The target was the tRNA threonylcarbamoyladenosine biosynthesis protein TsaE from Chitinophagaceae.

Target sequence: MHLKFSLGELPGIVLKLISEAGSKRTIALRGSMGAGKTTLVHAFCDVLGVKDAVGSPTFSIINEYGTTAGPVYHIDCYRLRDEQEAIDAGVEDCLYSGNWCFVEWPEKIPHLLPQETMKIFLERQEDGSRLLTF

Starting minibinder sequence: GEELVNKILNDLEELARRNGISEENVEEVRKGAREIYEKYRERGEEERKKYMKLILRYAKRRLGEELMKEFLKLQPKEFQ

In silico complex, binder last:
């Protein structure tokens, strides 16, 4: 499926993606630097009820955010050198916890992702809009 | 090395088929295990334990814990 949208439309896009995820709890976000992956993760966090200050700069591989329904994990694999490093950092534990996980640069951990992972490709268009493929 | 990975995969696949695992799932596991092996094969002997560990974790996630327990009981103790 292909969705073309502006960043102002993110809350509606997120609701649609959550509905399409069904029982899946891991969303893997592919796309080049600047495609808007982190912005999309923050929009998911907002919809899921995260109350903490989302979007603060961090160098952590895993960021955990609290909600009334449990934690939400934002996992950024950009700096990982291999999948063993991800395991050592606790990424696999998050992915199999049953909690929401939003994974940037999932191509760094292809064999750790749950079989039931929603895979999204996000790209920026020349007119500034986004194209999301899933 | 590669001979060991192939033997392990052949044994695992035979057990999986006997337990009713579909050919599609068997092929997916073989493909993933080969990808892991290829990624690490040139990293030296100490890395051999790491890629074998990752292959087994991957197989466990795809085929289930009970089948993997049965598989490991059938392997040499040094592999376990």

All structures and binding outcomes here were computed, and none was measured.

## Round 1: R61Y

The R61Y variant was predicted to bind far less avidly than the starting design. R61, on binder helix 3, had formed a salt bridge with target E92 and rested against target Y96. Tyrosine offered a ring for packing but no positive charge, so losing the pairing with E92 was a plausible cause. The variant could not be placed reliably on the target and was dropped.

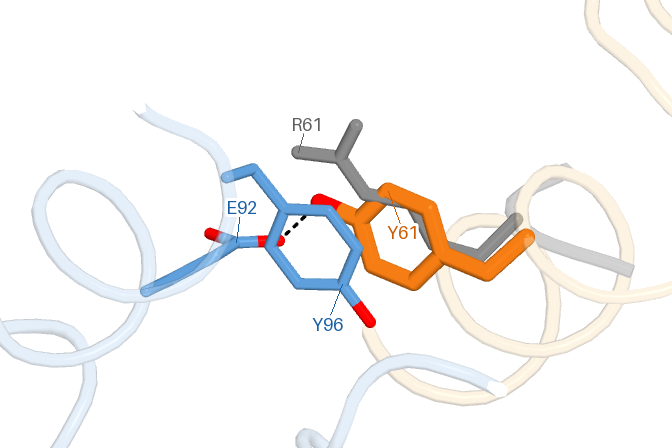
R61Y beside target E92 and Y96, with the old side chain in gray, the new one in orange and target residues in blue. Here and below, any dashes link polar atoms that lie close in one sampled model; the text goes by what most predictions agree on, which may be fewer bonds.

## Round 2: E35K

Once E35K was made, the modelled interaction was severely undermined relative to the start. E35, on binder helix 2, had hydrogen-bonded to target H111. Lysine reversed the charge and could not accept a hydrogen bond from histidine, and either change may have mattered. No dependable binding arrangement emerged, and E35 stayed.

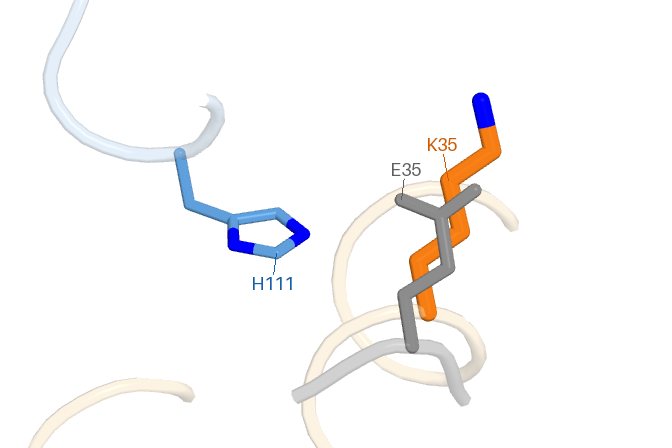
E35K beside target H111.

## Round 3: R43A and R62M

The predictions made R43A with R62M a heavy loser for binding against the starting design. R43, on binder helix 2, had formed a salt bridge with target D82, while R62, on helix 3, had hydrogen-bonded to the backbone of target L113 and leaned on Q115. Neither new side chain could supply those polar bonds. The variant's position on the target was uncertain, and the pair was discarded without showing which mutation cost more.

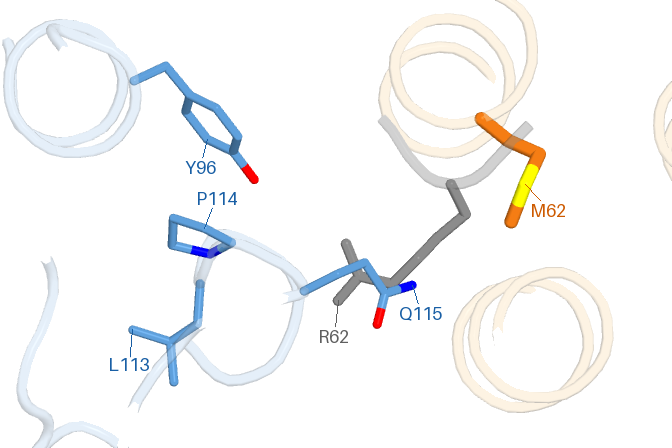
R62M with target Y96, L113, P114 and Q115.

## Round 4: I36T and R43K

What I36T and R43K did together was cut predicted binding far below that of the start. On binder helix 2, I36 had packed against target H111 and R43 had paired with target D82. Threonine offered less nonpolar surface, while lysine kept the charge but lacked arginine's broad hydrogen-bonding tip. Either could have been responsible, and there was no trustworthy complex to inspect. Neither was kept.

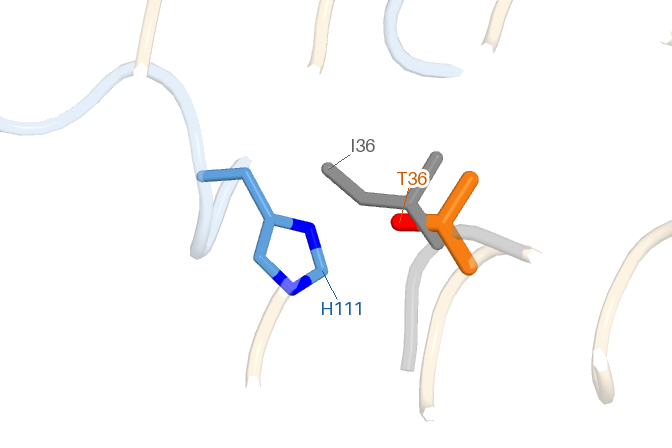
I36T beside target H111, with the variant laid onto the earlier design's pose.

## Round 5: R61M

Taken on its own, R61M appeared to disfavor binding strongly in the predictions, leaving the starting design ahead. Methionine was long and flexible enough that it might have replaced binder R61 against target Y96, but it had no charge to offer target E92. As with tyrosine, no clear binding mode was found, which suggested that nonpolar bulk alone was not enough here.

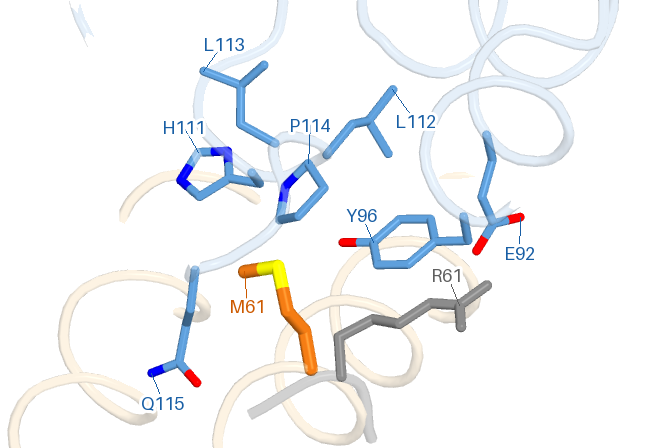
R61M with target E92, Y96 and the stretch from H111 to Q115.

## Round 6: L54F and K60Q

When L54F and K60Q were introduced into binder helix 3, predicted binding improved over the start. L54 had touched only target E83, whereas F54 also reached I87, H111 and L112. The larger ring probably filled this partly hydrophobic patch better. Binder position 60 made no lasting contact before or after, but neither mutation was tried alone, so the credit belonged to the pair.

Elsewhere, binder Y40 and K50 settled against target Q84, while binder K39 lost its salt bridge with target E83 and binder R57 stopped packing against target I87. The double mutant became the best design so far.

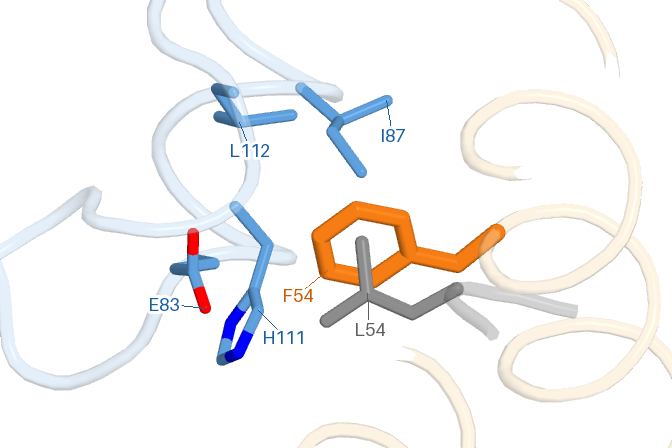
L54F among target E83, I87, H111 and L112.

## Round 7: M68K

The M68K variant was expected to bind more avidly than the round 6 design, and it was carried forward. Neither methionine nor lysine at this site on binder helix 4 touched the target consistently, so direct contact did not explain the gain.

The interface shifted nonetheless. Binder Y40 gained a hydrogen bond to the backbone of target E83, binder K50 formed a salt bridge with target D88, and binder R57 packed against target E92. Binder R62 lost its hydrogen bond to the target L113 backbone. An indirect effect on how the helices sat was one possible reading.

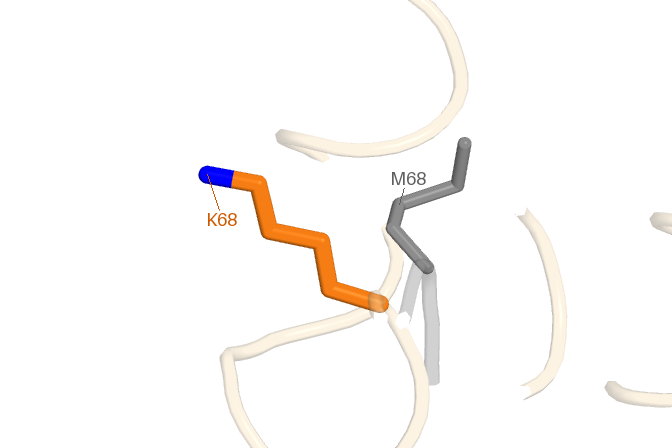
M68K, with the old binder laid onto the new pose and no target residue close enough to draw.

## Round 8: F54Y

Once F54Y was made, the computed interaction was far weaker than in the round 7 design. Binder F54 had nestled among target E83, I87, H111 and L112. Tyrosine added only a hydroxyl, which may have been too bulky or too polar for that space, although the complex was too uncertain to confirm either idea. F54 was retained.

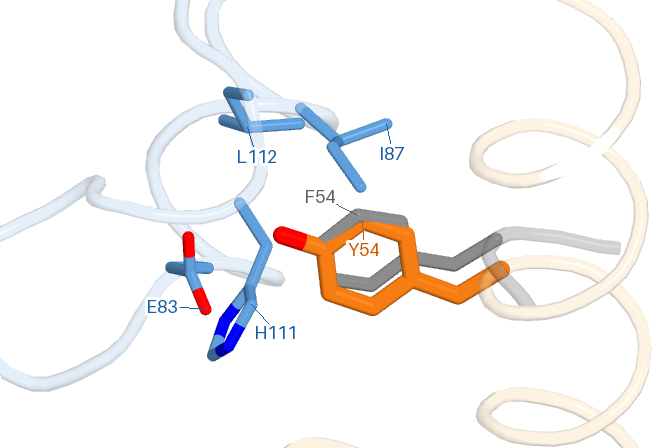
F54Y among target E83, I87, H111 and L112.

## Round 9: K39Q

K39Q was a predicted winner for binding over the round 7 design. K39, on binder helix 2, no longer had a steady partner. Q39 packed against target E83 and hydrogen-bonded to both its side chain and its backbone. A neutral amide, able to donate and accept hydrogen bonds, apparently fitted here better than an unpaired positive charge.

Binder Y40 exchanged its hydrogen bonds to the backbone of target E83 and Q84 for one to the Q84 side chain, and binder K50 lost its salt bridge with target D88. This variant became the best design so far.

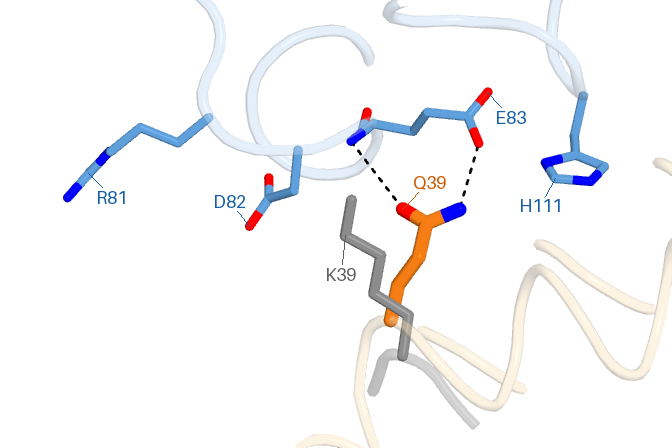
K39Q with target R81, D82, E83 and H111.

## Round 10: R61N

What R61N did was reduce predicted binding relative to the round 9 design. Binder R61 had lain against target E92 and Y96 and formed a salt bridge with E92. The shorter, neutral asparagine still packed against Y96 and added a hydrogen bond to it, but lost E92 altogether. The new bond seemingly could not make up for that loss, and R61 stayed.

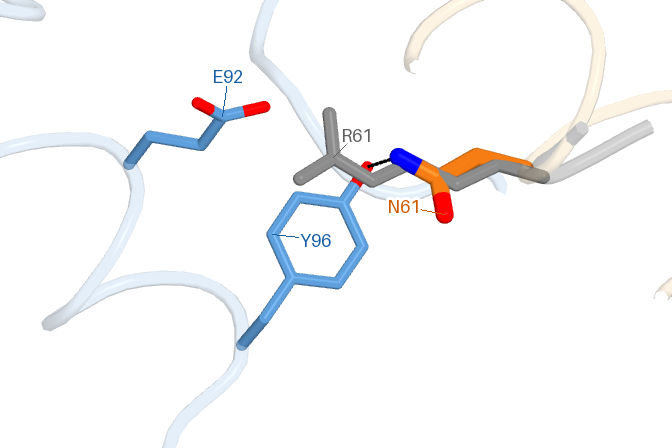
R61N beside target E92 and Y96.

## Round 11: K73E

Taken on its own, K73E appeared binding-neutral in the predictions. Position 73, on binder helix 4, had no persistent target contact with either side chain, which probably explained why reversing its charge mattered so little. The round 9 design remained the best so far.

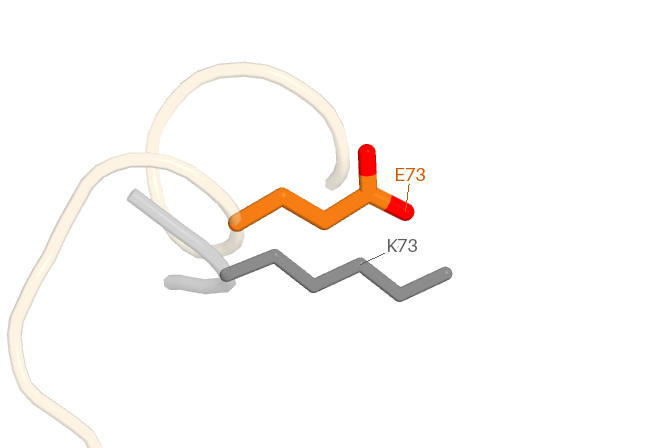
K73E, with no target residue near enough to draw.

## Round 12: F54V

When F54V was introduced, predicted binding fell far below that of the best design so far. Valine was hydrophobic but short and branched, and it probably could not span target E83, I87, H111 and L112 as the binder's phenylalanine had. The variant found no reliable placement and was rejected. Together with F54Y, this suggested that the site was sensitive to both size and side-chain chemistry.

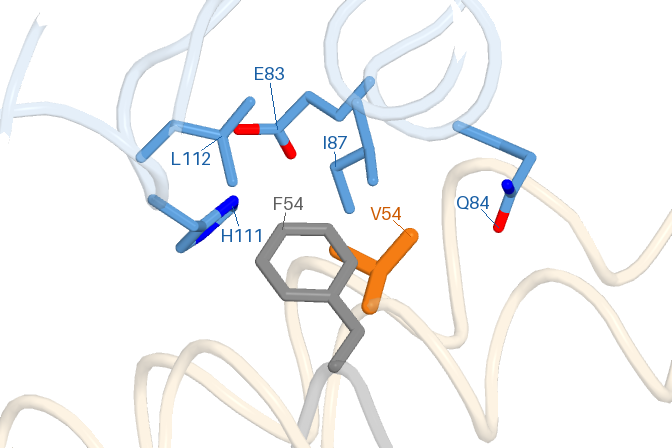
F54V with target E83, Q84, I87, H111 and L112.

## Round 13: I36V and R61Q

The variant carrying I36V and R61Q was predicted to bind far less avidly than the best design so far. Valine trimmed the binder side chain that had met target H111, and glutamine removed the charge from the one that had engaged target E92 and Y96. No convincing complex resulted, and both were dropped. The loss agreed with the other R61 replacements, though I36V may have contributed.

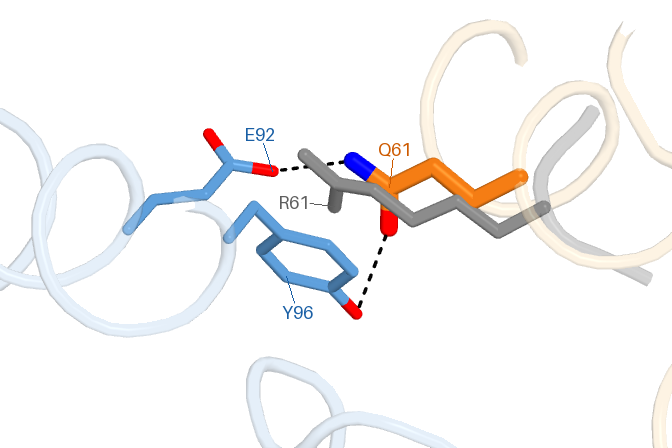
R61Q beside target E92 and Y96.

## Round 14: E66K

Once E66K was made, the modelled interaction stayed much as in the best design so far. Neither residue at this site on binder helix 4 held a contact with the target, so there was no evident interface bond for the charge reversal to disturb. The mutation was not adopted.

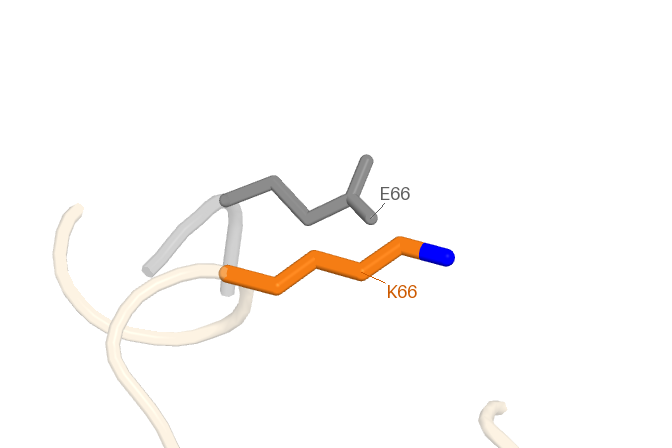
E66K, with no target residue within drawing range.

## Round 15: N10S

The predictions rated N10S neutral for binding against the best design so far. It exchanged one small polar residue for another on binder helix 1, and neither engaged the target steadily. N10 was left in place.

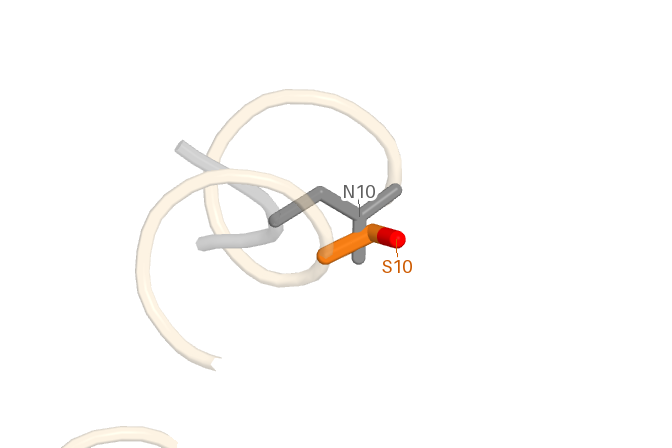
N10S, with no target residue close enough to show.

## Round 16: R41K and L63F

What R41K and L63F did, in effect, was leave predicted binding where it was. Position 41, on binder helix 2, and position 63, in a binder loop, lacked stable target contacts before and after. Both lay near interface residues in sequence, but even the added ring found no partner on the target. The best design so far was unchanged.

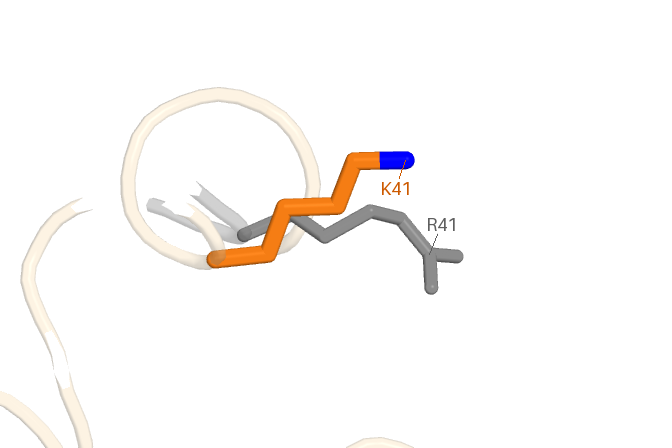
R41K, with no target residue near enough to show.

## Round 17: R30K and K73E

Taken together, R30K and K73E appeared neutral for computed binding relative to the best design so far. The conservative swap on binder helix 2 and the charge reversal on helix 4 neither made nor broke a lasting target contact at those sites. This matched the result for K73E alone, and neither was carried forward.

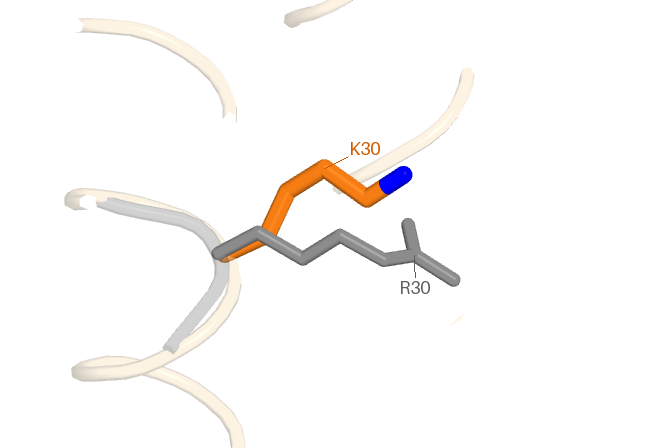
R30K, with no target residue close enough to draw.

## The best design and what the predictions favored

The round 9 design was the best overall. It carried K39Q, L54F, K60Q and M68K, had a confidently modelled interface, and was predicted to bind far better than the start.

Final sequence: GEELVNKILNDLEELARRNGISEENVEEVRKGAREIYEQYRERGEEERKKYMKFILRYAQRRLGEELKKEFLKLQPKEFQ

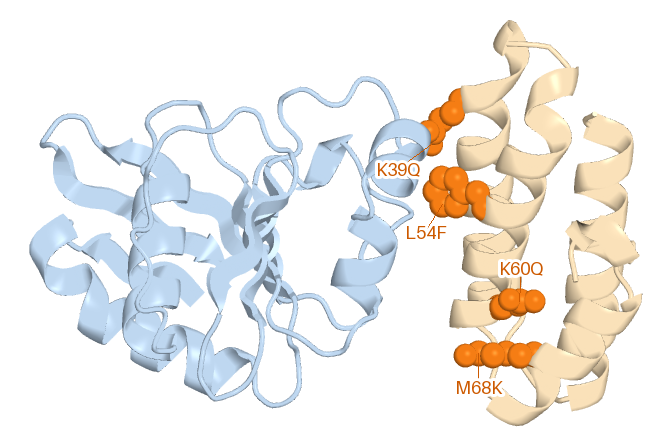
The whole final complex, with the target in pale blue, the binder in pale orange and side chains that differ from the start as orange spheres.

The predictions favored a binder whose helices 2 and 3 combined a snug hydrophobic contact with well-placed polar ones. The clearest preferences were phenylalanine at binder position 54, against target E83, I87, H111 and L112, and arginine at 61, paired with target E92 and lying on Y96. Tyrosine and valine at 54 were heavily penalized. So were tyrosine and methionine at 61, while asparagine gave a plain loss in a later design.

On binder helix 2, glutamine was preferred to lysine at 39, where it hydrogen-bonded to target E83, and glutamate was strongly preferred to lysine at 35, beside target H111. The target's acidic residues therefore did not make positive charge welcome everywhere.

Binder I36 and Y58 also packed against target H111, binder Y40 and K50 met target Q84, and binder R62 rested on target Q115. Binder R43 and R57 formed salt bridges with target D82 and E92, respectively. Keeping these residues looked prudent, but the evidence was thinner: I36, R43 and R62 were changed only in double mutants, and the others were never varied.

Away from the interface, M68K improved predicted binding for unclear reasons, K60Q was never isolated, and changes at binder positions 10, 30, 41, 63, 66 and 73 made little difference. Above all, the predictions favored keeping E35, Q39, F54 and R61, and avoiding a reversed charge at 35, a small or hydroxyl-bearing side chain at 54, and an uncharged one at 61.